Editing a minibinder against a DUF6194 domain-containing protein

The target was a DUF6194 domain-containing protein from Deinococcus.

Target sequence: MNEEELLSTLFALFPHAVKVTSGGTTFWFAAGDRRQMMPFLTLVTDDEHDAASNLGRPGVYRLNVGLSADEYRGRFGPPPPALGDGQTAVPGHDPAALDVLMPHPVYSALYWACVLSPSPATLARLTPLLLAAYDRASRRVRSGT

Starting binder sequence: MIKEIYEIYKSVDSEGQEFVKEVADDPYEVLEELENGELNEAQRKIVEKVIKYAEEFLKANGQ

Predicted complex (target, then binder):
């Protein structure tokens, strides 16, 4: 799906999330998150911060999501130790592949995953995972007040 | 923000790395631990850096 269709779908899923756009990255925070220490979802449209996914291709973007440790391990196994900055993929995954959920090529050690330019069917399949990330972020914001 | 937290992650030993994962998972719980004096010096420095980056993010984006 194109970027505009994705953003419309995400707004329908998270109408109260705090959205901030800075430097080619869009960040989503749980409703009421005044400190903005950790987003639950990000969208990246260029290679400014990392080039692992080759986002210079027309219409290609990377949607990134923070998973729980259990969700990450259940899908991918334990993350490798810290990867270097850049483009070395987690073994068994192509960080430039479209329409497939995979470990985040840089932040896998922090249990982040990503999908490049998902189809509507893929995004629908991933929606429970996105909602769980929001729910975790929302509970933590309310608990810490 | 995740970029800055990951830079901290790379800069610390394995014990500090486990703590950075806790910060990334639940920053509000870790803030409470800081306020209650429950963090050691290394953990406190990590959390204070994350707070500083979050404040800079808010200021830069006019939020």
């Amino acid at each position: 799906m194109n970027e505009e269709e994705l953003l419309s779908t995400l707004f329908a899923l998270f109408p109260h999330a705090v959205k901030v756009t800075s430097g080619g990255t869009t960040f989503w925070f749980a409703a009421g998150d005044r400190r903005q220490m950790m987003p639950f979802l990000t969208l990246v449209t260029d290679d400014e911060h990392d080039a692992a996914s080759n986002l210079g291709r027309p219409g290609v973007y990377r949607l990134n999501v923070g998973l729980s440790a259990d969700e990450y391990r259940g899908r991918f196994g334990p993350p490798p130790p810290a990867l270097g900055d850049g483009q070395t993929a987690v073994p068994g995954h192509d960080p430039a592949a479209l329409d497939v959920l995979m470990p985040h090529p840089v932040y896998s050690a922090l249990y982040w995953a990503c999908v490049l330019s998902p189809s509507p069917a893929t995004l629908a399949r991933l929606t429970p995972l996105l909602l769980a990330a929001y729910d975790r972020a929302s509970r933590r914001v309310r608990s810490g007040t | 923000m995740i970029k800055e937290i990951y830079e901290i992650y790379k800069s610390v030993d394995s014990e500090g790395q486990e703590f950075v994962k806790e910060v990334a998972d639940d920053p509000y719980e870790v803030l409470e631990e800081l306020e209650n004096g429950e963090l050691n010096e290394a953990q406190r420095k990590i959390v204070e850096k994350v707070i500083k980056y979050a404040e800079e993010f808010l200021k830069a984006n006019g939020q």

All structures and binding outcomes here were computed, not measured.

Trial 1 changed the binder's Glu7 to Asp, Ala54 to Val and Asn61 to Thr, and the variant lost a great deal of predicted affinity. In helix 4, Ala54 had rested against target Met37, while Asn61 had touched target Val20 and hydrogen-bonded to Ser22. Branched replacements may have fitted this helix poorly, but no reliable complex emerged to show it.

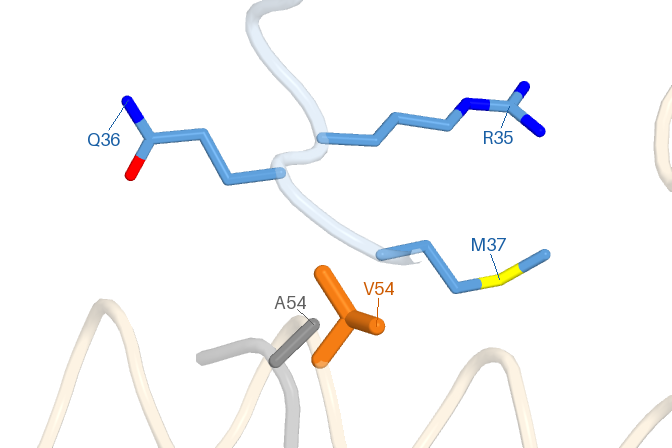
Ala54 to Val near target Arg35, Gln36 and Met37, with the old side chain gray, the new one orange and the target's residues blue. In every panel, a dashed line is a polar contact in that particular model; the text follows the consensus of the predictions, so the two can differ.

With Tyr6 to Phe, Ile51 to Val and Leu58 to Arg applied in trial 2, predicted binding was enhanced. Phe6, in helix 1, gave up a hydrogen bond to the backbone of target Leu83 but stayed against Val106, Tyr107 and Leu110. Val51 settled onto target Met37. Arg58 added hydrogen bonds to the backbone of target Arg34 and Arg35, a plausible benefit of a long side chain rich in donors. This became the running best.

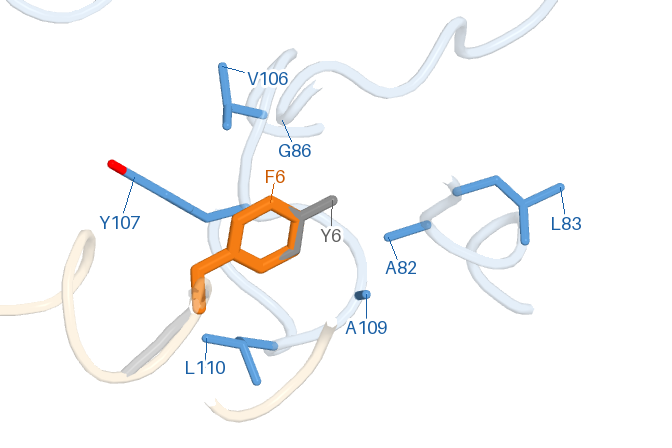
Tyr6 to Phe among target Leu83, Val106, Tyr107 and Leu110.

Trial 3 combined Lys10 to Leu, Val47 to Leu and Arg58 to Leu; modelled binding was diminished. Leu10 traded target Gly86 for Ala82, and Leu47 grazed target Met37. Leu58 still lay against target Arg35 and Gln36, but its hydrocarbon side chain could not make arginine's hydrogen bonds, a likely cost.

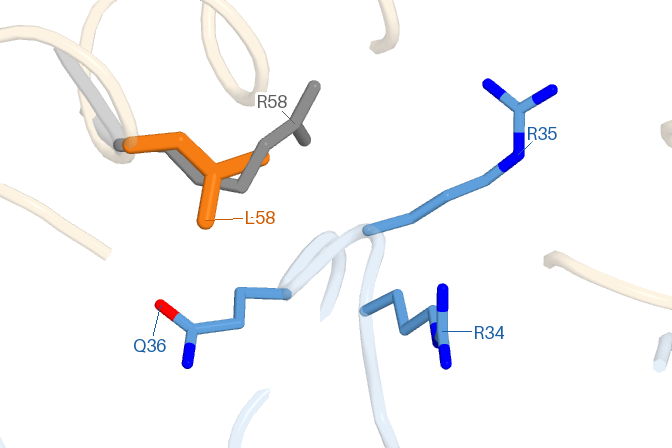
Arg58 to Leu beside target Arg34, Arg35 and Gln36.

In trial 4, Ile2 to Val, Ser14 to Lys and Val47 to Leu improved predicted target engagement. Val2 kept isoleucine's partners, target Met38, Pro39, Tyr107 and Trp112, so a smaller hydrophobic side chain apparently sufficed. Position 14 had no lasting contact before or after, and Leu47 only brushed target Met37. The contacts did not explain the gain, but all three edits were carried forward.

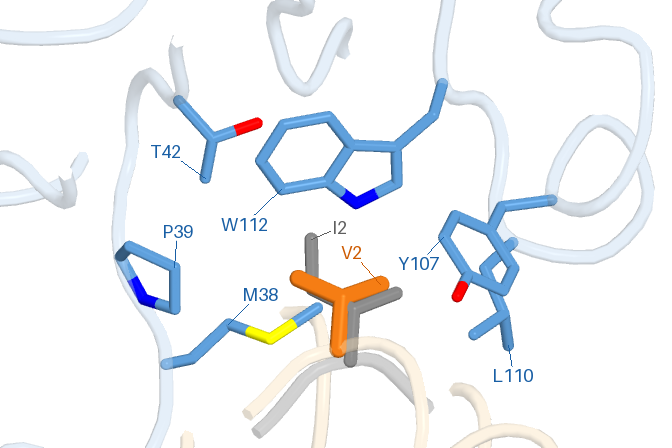
Ile2 to Val among target Met38, Pro39, Tyr107 and Trp112.

Trial 5 changed Lys3 to Tyr, Leu47 to Phe and Asn61 to Arg, and judged against the running best, the modelled hold was looser. Tyr3 lost lysine's hydrogen bond to target His49, while Arg61 gained one to target Gln36. Phe47 reached target Met37, but binder Leu31, Val50 and Val51 all came away from it, suggesting that one large ring had disrupted a shared grip.

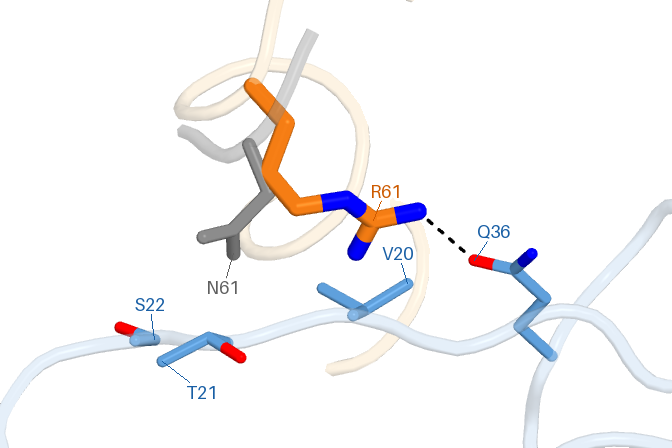
Asn61 to Arg near target Val20, Ser22 and Gln36.

The trial 6 variant, Phe6 to Trp with Arg58 to Asn, lost much of its predicted affinity and could not be placed reliably on the target. Tryptophan may have been too bulky beside target Val106, Tyr107 and Leu110, and asparagine too short to reach the backbone of target Arg35.

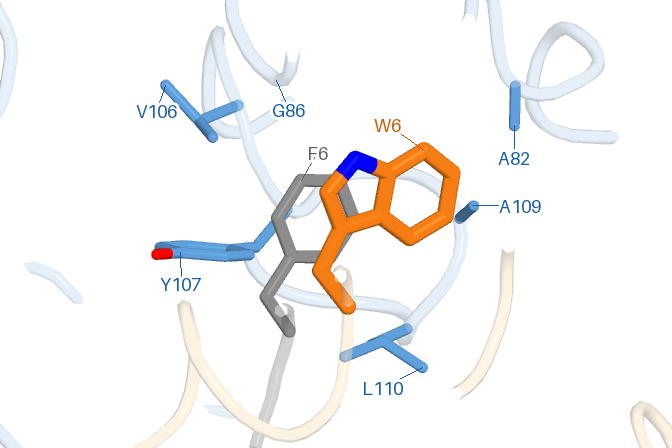
Phe6 to Trp among target Ala82, Val106, Tyr107 and Leu110.

With Lys10 to Leu and Glu33 to Lys applied in trial 7, computed binding was enhanced, giving a new running best. Both side chains at position 10 merely skimmed the target loop around Gly86, and position 33 made no lasting contact, so the cause was unclear. Leu10 and Leu47 had now each appeared in an improved design, which pointed to losing Arg58 as the likely problem in trial 3.

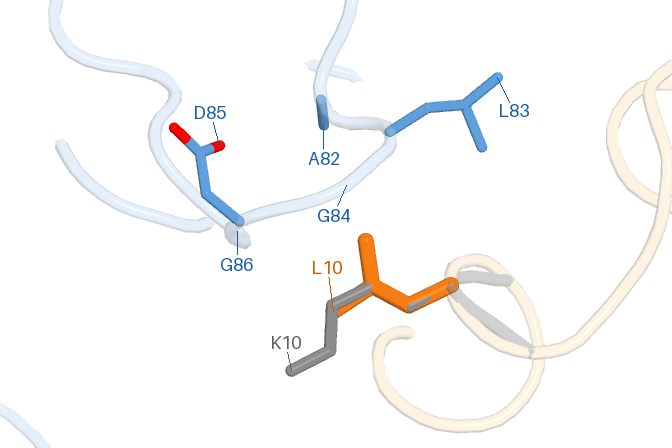
Lys10 to Leu beside the target loop from Ala82 to Gly86.

Trial 8 combined Met1 to Phe, Tyr28 to Asp and Leu47 to Phe; predicted binding was greatly diminished, with no dependable complex. Tyr28, in helix 3, had hydrogen-bonded to target Asp33 and the backbone of Arg34 and Arg35, while lying against Arg140, Val141 and Arg142. Aspartate would remove that ring and put negative charge near target Asp33. The two phenylalanines may also have crowded target Met37.

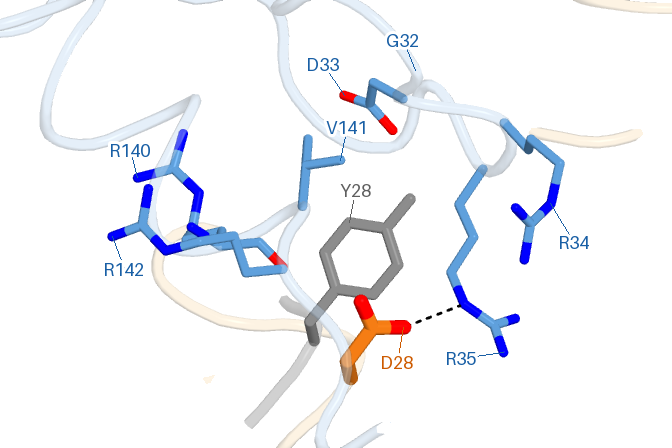
Tyr28 to Asp among target Asp33, Arg35, Arg140 and Val141.

In trial 9, Lys14 to Glu, Tyr28 to Phe and Val51 to Ala sharply reduced predicted engagement and left the binder's placement uncertain. Phenylalanine kept the ring but lacked the hydroxyl for bonding to target Asp33, hinting that the ring alone was insufficient. However, Ala51 also offered less surface to target Met37, and Glu14 reversed a charge, so the hydroxyl's role was not isolated.

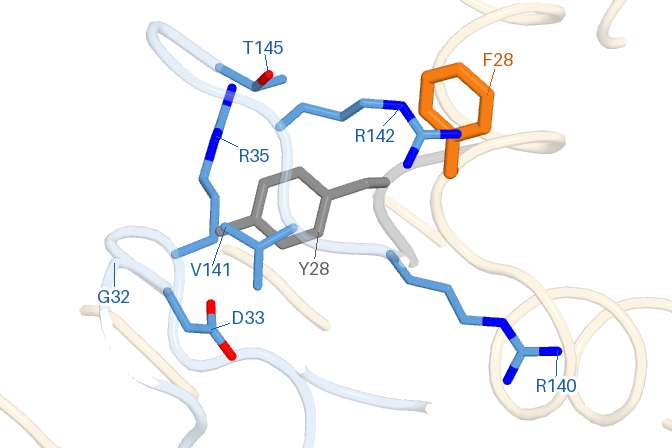
Tyr28 to Phe near target Asp33, Arg35 and Arg140, with the variant overlaid on the earlier design's pose.

Trial 10 changed Met1 to Arg, Leu10 to Arg and Arg58 to Glu, and the predicted hold was far looser than that of the running best. The binder sat differently, with Arg10 hydrogen-bonded to target Tyr107. Arg1 lost methionine's contact with target Met37, and Glu58 only grazed target Arg35. Glutamate cannot donate hydrogen bonds as arginine does, which may have helped release that loop.

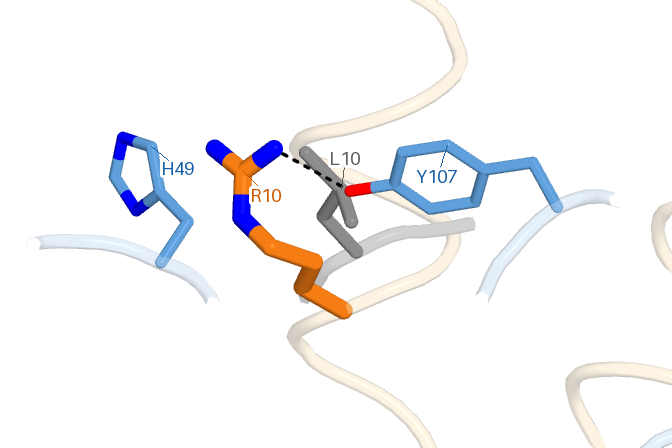
Leu10 to Arg near target His49 and Tyr107, with the old binder overlaid on the new pose.

The trial 11 variant, carrying Lys3 to Phe, Leu10 to Glu and Glu32 to Pro, lost predicted affinity. Phe3 stayed against target His49, and Glu10 gained a hydrogen bond to the backbone of target Gly86. However, binder Phe6 left target Ala82, and binder Lys21 left target Tyr111. Proline, which lacks a backbone amide hydrogen, may also have unsettled helix 3.

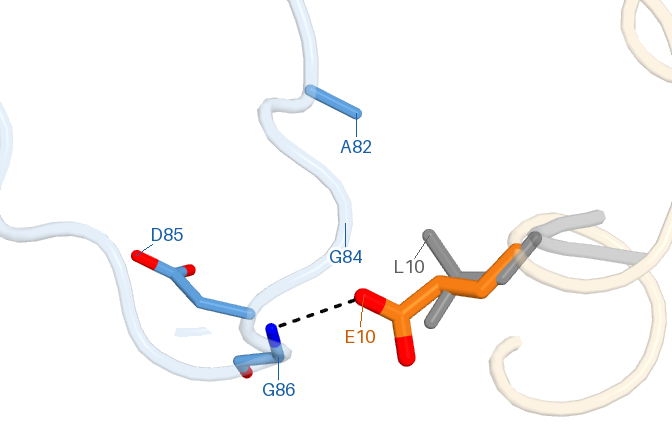
Leu10 to Glu beside target Ala82, Asp85 and Gly86.

With Glu32 to Gln and Gln63 to Asn applied in trial 12, modelled binding was reduced. The terminal Gln63 had lain against target Val20 and hydrogen-bonded to Gln36; asparagine, one carbon shorter, scarcely reached either. Gln32 lost a faint contact with target Arg142, and perhaps some charge attraction with it.

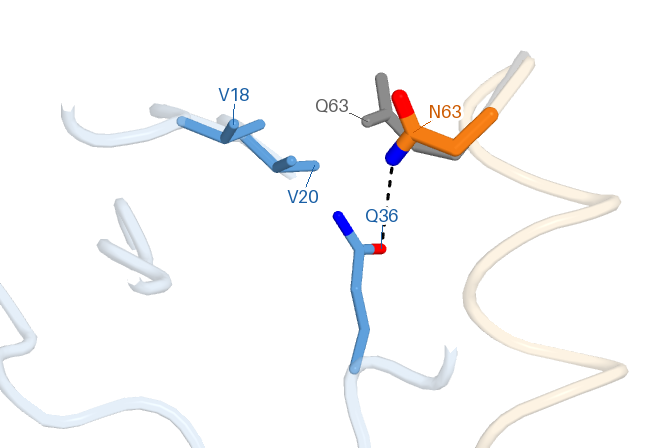
Gln63 to Asn near target Val18, Val20 and Gln36.

Trial 13 combined the binder edits Phe6 to Trp, Val20 to Ile and Gln63 to Leu; predicted binding was greatly diminished. Trp6 added contact with target Ala109 and a hydrogen bond to the Gly86 backbone, while Ile20, like valine, brushed target Leu110. But Leu63 could not hydrogen-bond to target Gln36, and binder Arg58 lost its bond to target Arg35. The larger ring may have gained local contacts at the expense of distant ones.

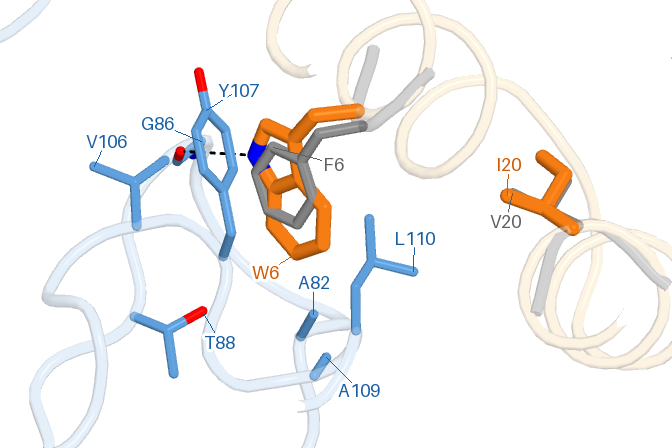
Phe6 to Trp and Val20 to Ile, with target Gly86, Tyr107, Ala109 and Leu110.

In trial 14, changing the binder's Ile5 to Tyr, Leu10 to Asn and Val20 to Tyr reduced computed engagement. Ile5 had rested on target Met38 alone, whereas Tyr5 reached target Phe27, Phe29 and the loop from Gln36 to Pro39. Asn10 hydrogen-bonded to target Tyr107, and Tyr20 met target Met38 and Leu110. Yet binder Met1 left target Met37, and binder Val2 left target Tyr107 and Trp112, suggesting that the added bulk displaced the start of the chain.

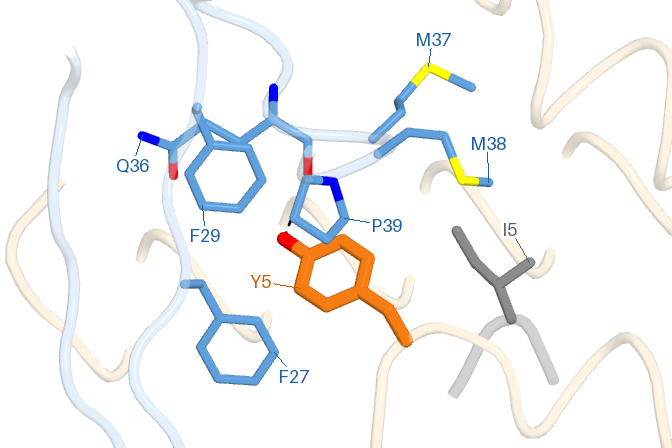
Ile5 to Tyr near target Phe27, Phe29, Gln36 and Met38, with the old binder overlaid on the new pose.

Trial 15 changed Lys3 to Ile, Asp25 to Asn and Leu31 to Val, and against the running best, the modelled hold was far looser. Asp25, in helix 2, had made a salt bridge and a backbone hydrogen bond with target Arg140. Neutral Asn25 made neither, probably the main cost. Ile3 still touched target His49, while Val31 kept target Arg35 and Met37 but lost Thr145.

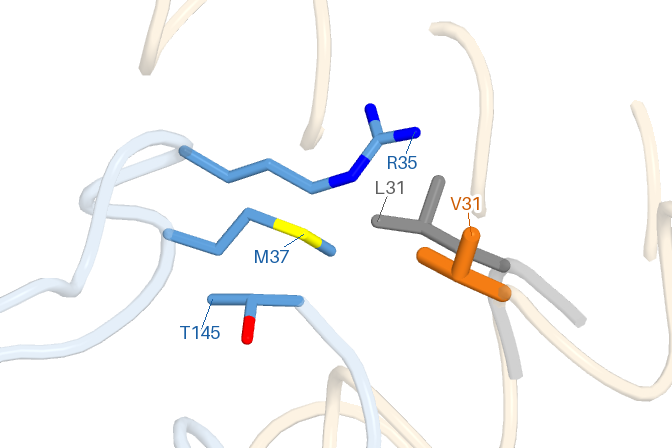
Leu31 to Val beside target Arg35, Met37 and Thr145.

The trial 16 variant, with Val23 to Ala, Ala24 to Leu and Glu32 to Gln, lost a great deal of predicted affinity and gave no trustworthy complex. The original residues had only grazed target Met37, Met38 and Arg142, respectively, so contacts explained little. Resizing two neighbours in helix 2 may have disturbed the binder's own packing.

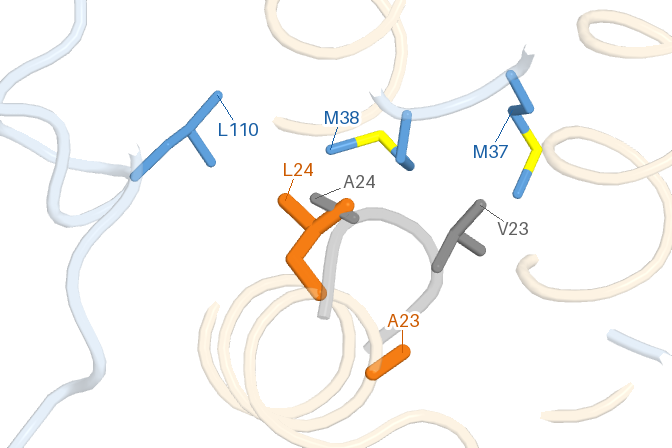
Ala24 to Leu and Val23 to Ala near target Met37, Met38 and Leu110.

The overall best was the trial 7 design, which was predicted to bind far better than the start, with a confidently modelled interface. It carried Ile2 to Val, Tyr6 to Phe, Lys10 to Leu, Ser14 to Lys, Glu33 to Lys, Val47 to Leu, Ile51 to Val and Leu58 to Arg.

Final binder sequence: MVKEIFEIYLSVDKEGQEFVKEVADDPYEVLEKLENGELNEAQRKILEKVVKYAEEFRKANGQ

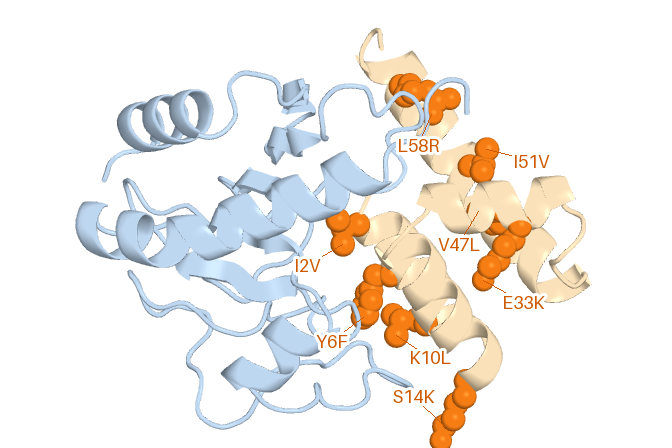
The whole final complex, with the target pale blue, the binder pale orange and side chains that differ from the start as orange spheres.

Since edits always came in groups, single-position preferences remained inferences. The predictions favored hydrophobic side chains of moderate size around target Met37, supplied by binder Met1, Pro27, Leu31, Val50, Val51 and Ala54. Binder Val2, Phe6 and Tyr9 covered the target patch around Tyr107 and Leu110, and binder Phe57 lay on target Val20, Phe27 and Phe29. The favored polar anchors were an acidic Asp25 and Asp26 for target Arg140, a ring and hydroxyl at Tyr28 for target Asp33 and its neighbours, a long donor at Arg58 for the target's Arg35 backbone, and Gln63 for target Gln36.

The predictions went against designs that shortened or neutralized those anchors, put tryptophan at binder position 6 or phenylalanine at 47, or added bulk at 5, 20 or 24. They favored keeping the whole set of contacts intact over enlarging any one patch.